User: The target is ferrous iron transport protein A from Planctomycetota: MRFLRKVARMSSAISQTLPLELLATGEQGTVIEVDGDPNLVIRLEEIGLHSGVVVRMIQPGSPCILEINHQRYSFRFDESTQVFVDLTP

The starting minibinder is: SKRKQAFKKFLLKKLKESMEEAEKRGNEQQAREAAKAYDFLDELEKEEFDKDYEEFYRERRENMLN

Where do they meet?

Advisor: Binder helix 1 lies against target I14, T17, P19, I32 and F84, with acidic residues nearby. Helix 2 covers the target's N-terminal helix around F3, V7 and M10, and helix 3 runs past target L4, L22 and E27. All structures and outcomes here are computed predictions, not laboratory measurements.

User: The first trial is A6V, in helix 1, where alanine touches target Q82. What happens?

Advisor: The modelled interface is about the same, so alanine stays. Valine touches target F84 instead, apparently an even trade.

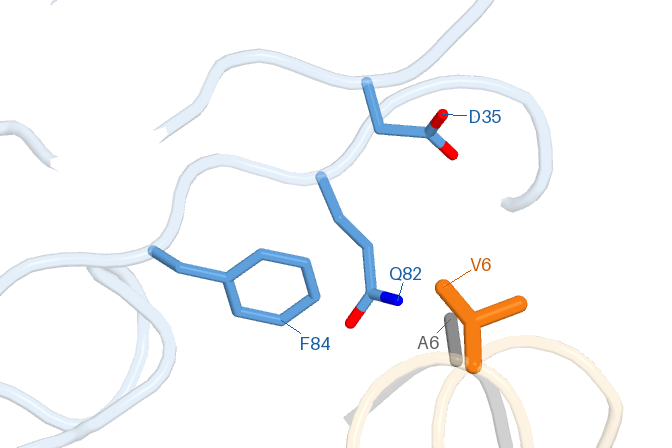
A6V near target D35, Q82 and F84, with the old side chain gray, the new one orange and target residues blue. Each close-up shows one of several predicted models, with close polar atoms joined by dashes; some don't hold up in repeat predictions, and the text doesn't count them.

User: K14, also in helix 1, forms a salt bridge with target D86, hydrogen bonds to T17 and the A13 backbone, and touches I14. What about K14Y?

Advisor: The modelled interface deteriorates. Tyrosine rests on target I14 and I32 without those polar links, and its rigid ring may fit poorly here.

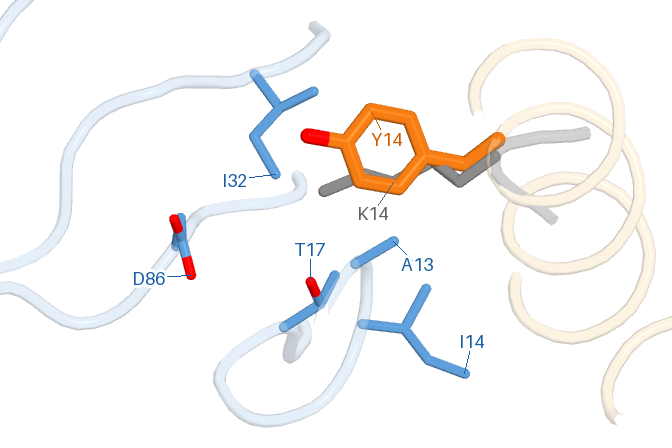
K14Y with target I14, T17, I32 and D86.

User: And L11I, where the helix 1 leucine meets target I14 and T17?

Advisor: This mutation makes the modelled interface deteriorate. Isoleucine keeps only target I14, and binder R3 and F7 lose contacts too. Branching closer to the backbone may disturb how the helix sits.

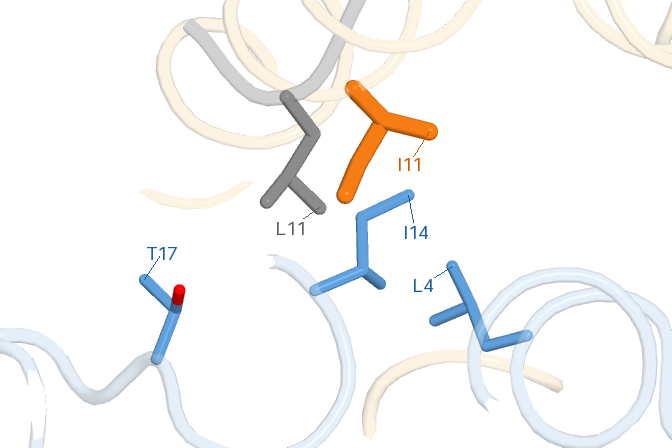
L11I beside target L4, I14 and T17.

User: In helix 2, F40 covers target F3, K6, V7 and M10. What does F40L do?

Advisor: The modelled interface holds steady, and F40 stays. Leucine retains target F3 and M10, while binder L41 reaches F3, perhaps compensating.

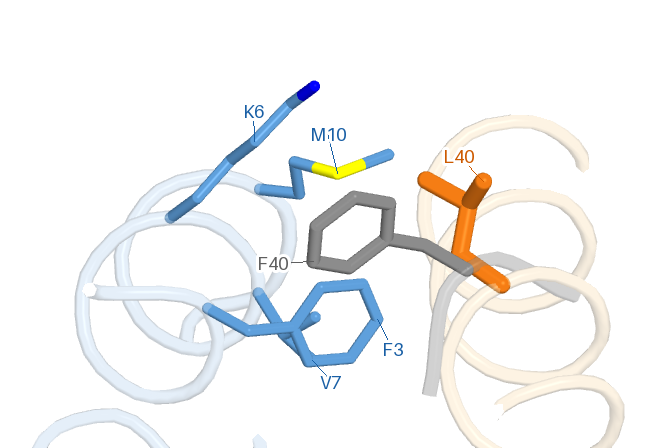
F40L against target F3, K6, V7 and M10.

User: What if K14M replaces the lysine linked to target A13, T17 and D86?

Advisor: There is little change in the modelled interface, so lysine remains. Methionine lies against target I14, T17 and I32. The polar links thus seem replaceable by flexible hydrophobic packing, which points to shape as tyrosine's problem.

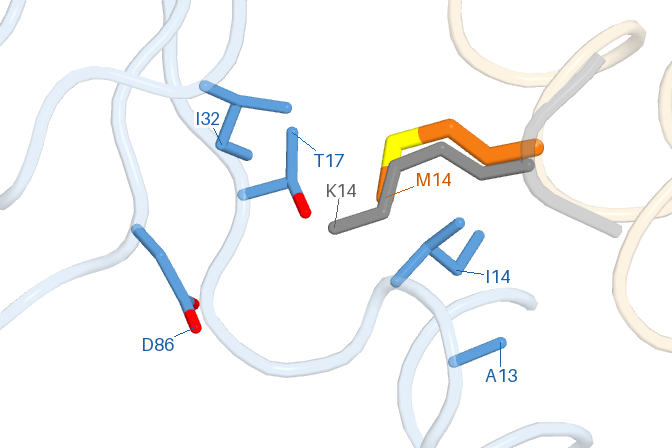
K14M with target I14, T17, I32 and D86.

User: F10, in helix 1, sits among target T17, I32, E33 and F84. How does F10W fare?

Advisor: The modelled interface deteriorates. Tryptophan touches target I14 and T17, giving up I32, E33 and F84, and binder F7 and L11 lose some packing. The larger ring probably cannot settle into the same space.

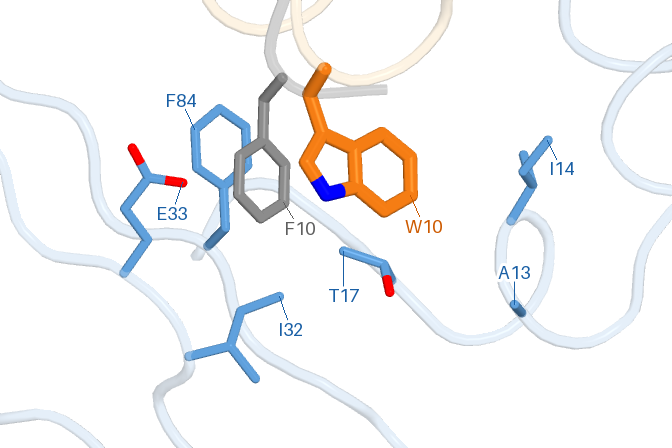
F10W among target I14, T17, I32, E33 and F84.

User: Further along that helix, L15 touches target I14. What about L15F?

Advisor: With phenylalanine, the modelled interface deteriorates. The ring adds target F3 and V7, but binder L11 loses I14 and T17, and binder K14 loses its bond to the target's A13 backbone. The extra reach seems to cost its neighbors their fit.

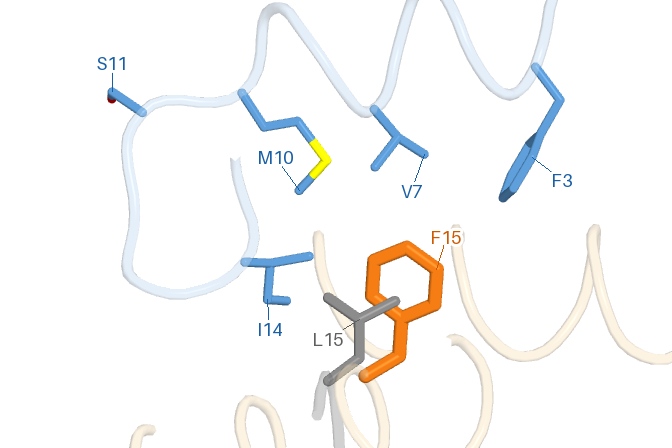
L15F near target F3, V7 and I14.

User: In helix 3, F56 rests on target L4, L18 and L22. What comes of F56L?

Advisor: The modelled interface improves, making this the best design so far. Leucine keeps target L18 and L22 and exchanges L4 for M1, while binder E55 now touches M1 and hydrogen bonds to its backbone. A smaller side chain may let the target's N-terminus come closer.

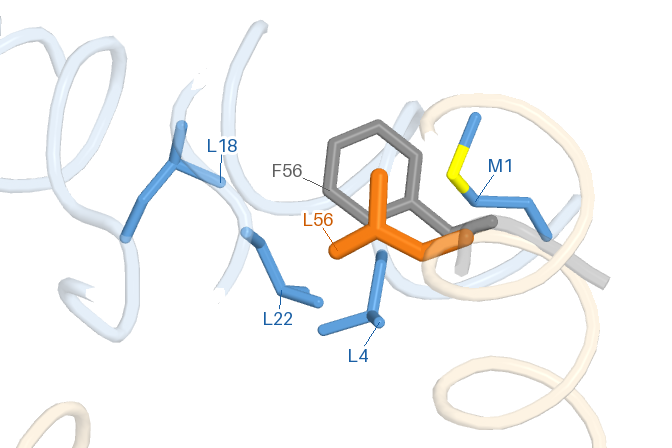
F56L with target M1, L4, L18 and L22.

User: With F56L carried forward, what about A37R, where the helix 2 alanine meets target M10?

Advisor: The modelled interface deteriorates sharply. Arginine still touches target M10 and bonds to its backbone, but binder K14 loses its polar links. K14M tolerated that loss, so the likelier cause is a wider disturbance from fitting a long, charged residue here.

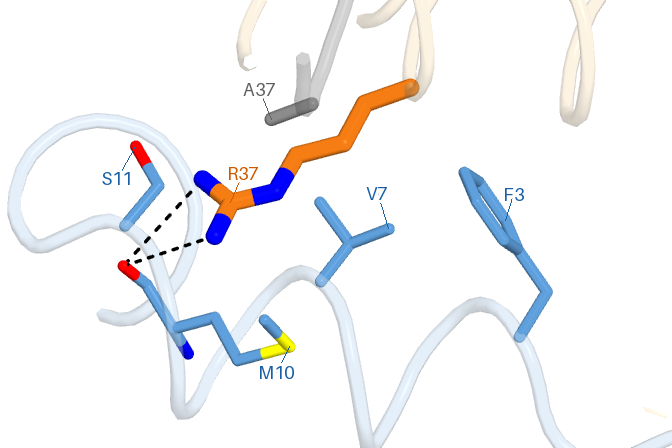
A37R beside target F3, V7, M10 and S11.

User: E59, in helix 3, only grazes target M1 and R5. Does E59D matter?

Advisor: The modelled interface is essentially unchanged, and glutamate stays. Aspartate settles against target M1, apparently adding little.

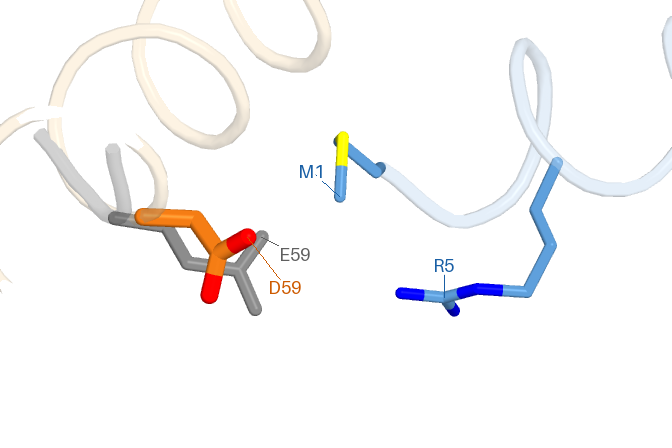
E59D near target M1 and R5.

User: And K36W, where the helix 2 lysine brushes target M10?

Advisor: That leaves the modelled interface much as it was, so it is not kept. Tryptophan also just skims target M10, suggesting its bulk goes unused.

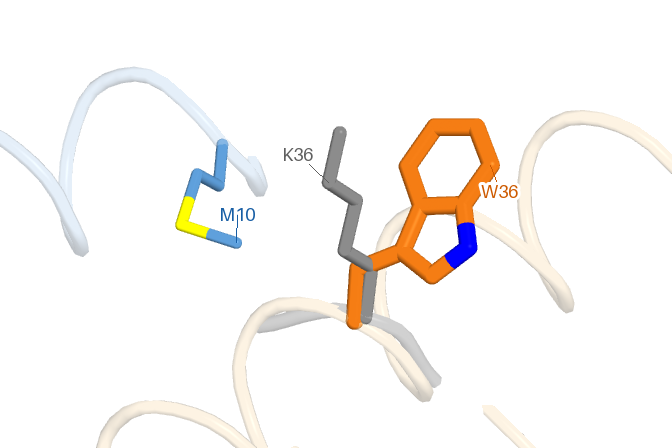
K36W beside target M10.

User: R3, in helix 1, forms a salt bridge with target E21 and hydrogen bonds to the D78 and T81 backbones. What does R3K do?

Advisor: The modelled interface improves, and R3K joins F56L in the best design so far. Lysine keeps those links, lies along target E79, S80 and Q82, and bonds to Q82 through its own backbone, although binder A6 loses Q82. The slimmer charged tip probably fits this loop more closely.

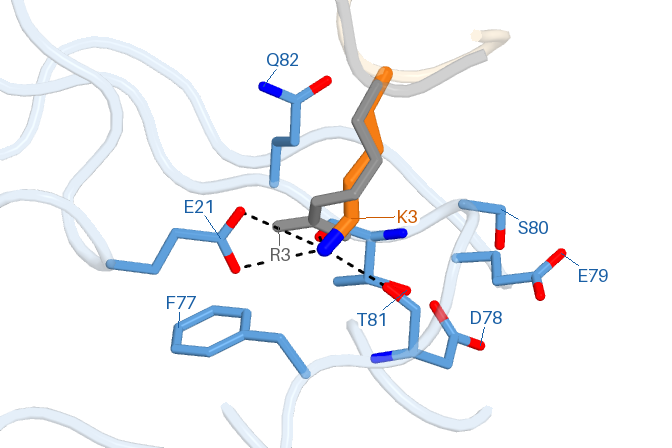
R3K with target E21, D78, T81 and Q82.

User: In that design, binder E59 forms a salt bridge with target R5. What about E59M?

Advisor: The modelled interface stays level, so E59 remains. Methionine swaps the salt bridge for contact with target M1, suggesting that this charge pair is dispensable.

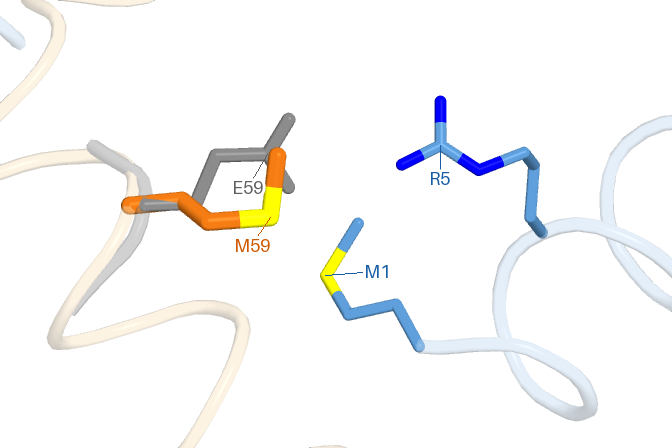
E59M near target M1 and R5.

User: Y57, in helix 3, leans on target L22. How does Y57V turn out?

Advisor: Here the modelled interface improves, so Y57V enters the best design so far. Valine still touches target L22, and binder Y53 loses target P19. These contacts do not explain the gain.

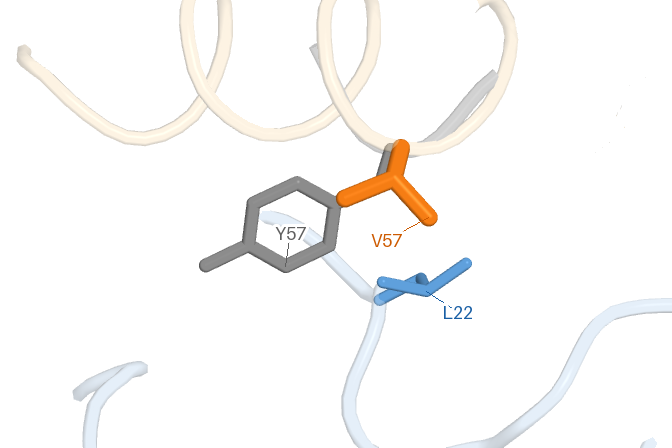
Y57V beside target L22.

User: Binder K36 now rests against target M10. What happens with K36A?

Advisor: The modelled interface hardly changes, and lysine stays. Alanine scarcely reaches target M10, so that contact probably contributes little.

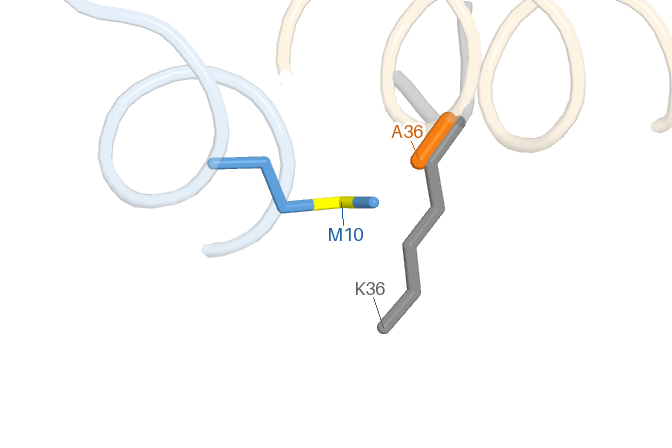
K36A beside target M10.

User: And Q30E, at a helix 2 position with no lasting target contact?

Advisor: No real difference appears in the modelled interface, so Q30 is retained. Glutamate finds no steady partner either, presumably being too distant.

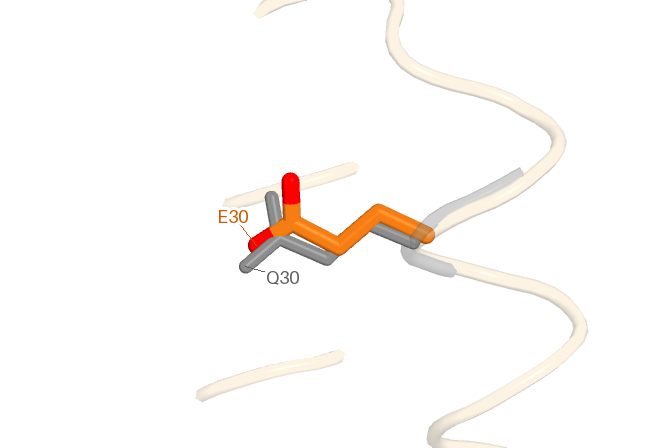
Q30E, with no target residue close enough to draw.

User: What about F40I, replacing the ring over target F3, K6, V7 and M10?

Advisor: The modelled interface is comparable, and F40 stays. Isoleucine loses target F3 but keeps the rest, while binder A37 gains V7. Together with F40L, this suggests that several hydrophobic shapes serve here.

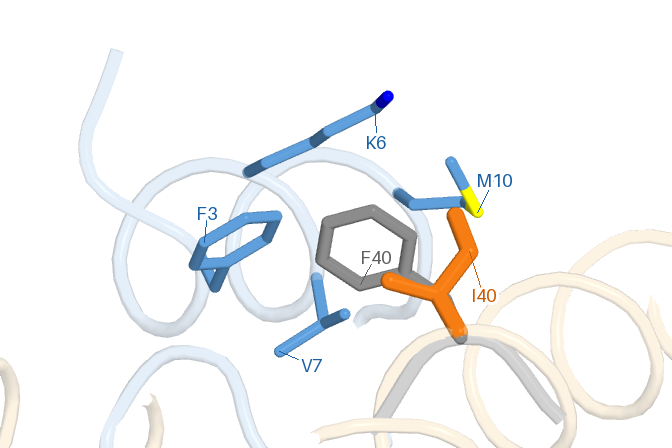
F40I against target F3, K6, V7 and M10.

User: Binder L11 still meets target I14 and T17. How does L11I fare in the best design so far?

Advisor: Again the modelled interface deteriorates. This time isoleucine keeps both partners, and binder F7 gains target L4, so lost contacts cannot explain both trials. Leucine's shape or greater preference for helices may be what matters.

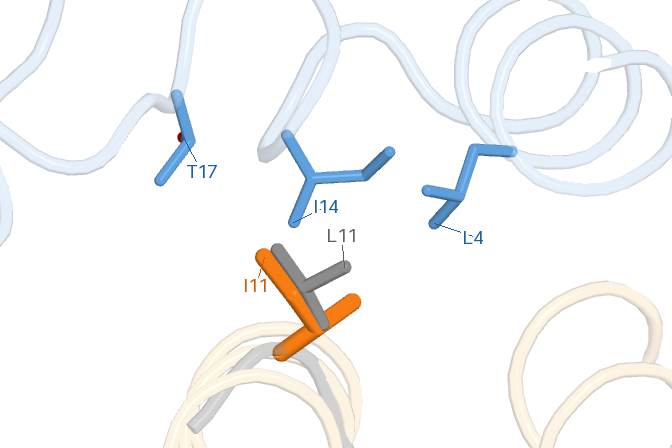
L11I beside target L4, I14 and T17.

User: R60, in helix 3, touches target L22, bonds to its backbone and forms a salt bridge with E27. What does R60E do?

Advisor: The modelled interface deteriorates severely. Glutamate loses those interactions and puts a negative charge beside target E27. Binder E55 also loses its bond to target M1, and binder L56 loses M1 and L18. Repulsion probably helps unseat helix 3.

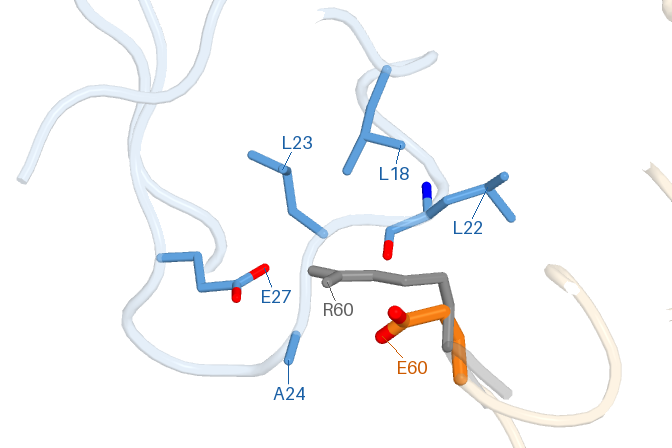
R60E near target L18, L22 and E27.

User: Which design is best overall?

Advisor: The one combining R3K, F56L and Y57V, whose modelled interface is confidently predicted and improves greatly on the start.

Its sequence is: SKKKQAFKKFLLKKLKESMEEAEKRGNEQQAREAAKAYDFLDELEKEEFDKDYEELVRERRENMLN

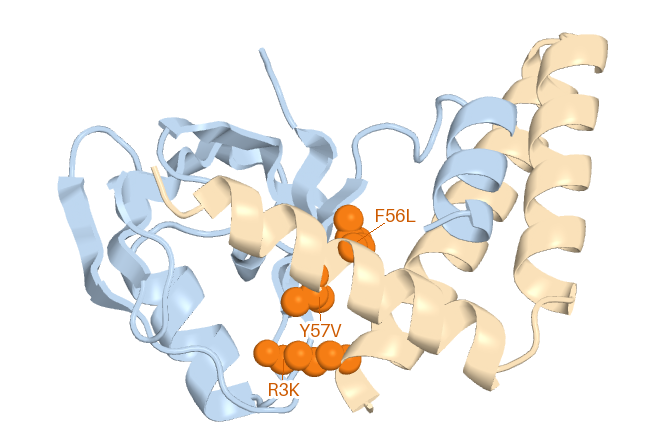
The whole final complex, with the target pale blue, the binder pale orange and the R3K, F56L and Y57V side chains as orange spheres.

User: What does this target want from a binder?

Advisor: The predictions favor hydrophobic packing flanked by positive charges. Lysine is preferred to arginine at binder position 3, beside target E21 and the D78 loop. R60 suits target E27, where an acidic replacement is strongly disfavored.

In helix 1, the modelled packing comes from F7, which was not varied, and from F10, L11 and L15, around target I14, T17, I32 and F84. Position 14 accepts flexible lysine or methionine. The predictions argue against tryptophan at 10, isoleucine at 11, tyrosine at 14 and phenylalanine at 15.

In helix 2, they favor small alanine over arginine at 37, against target M10, and accept phenylalanine, leucine or isoleucine at 40. In helix 3, they prefer leucine at 56 and valine at 57 to the original aromatics beside target L22. The mutations tried at binder positions 6, 30, 36 and 59 make little predicted difference.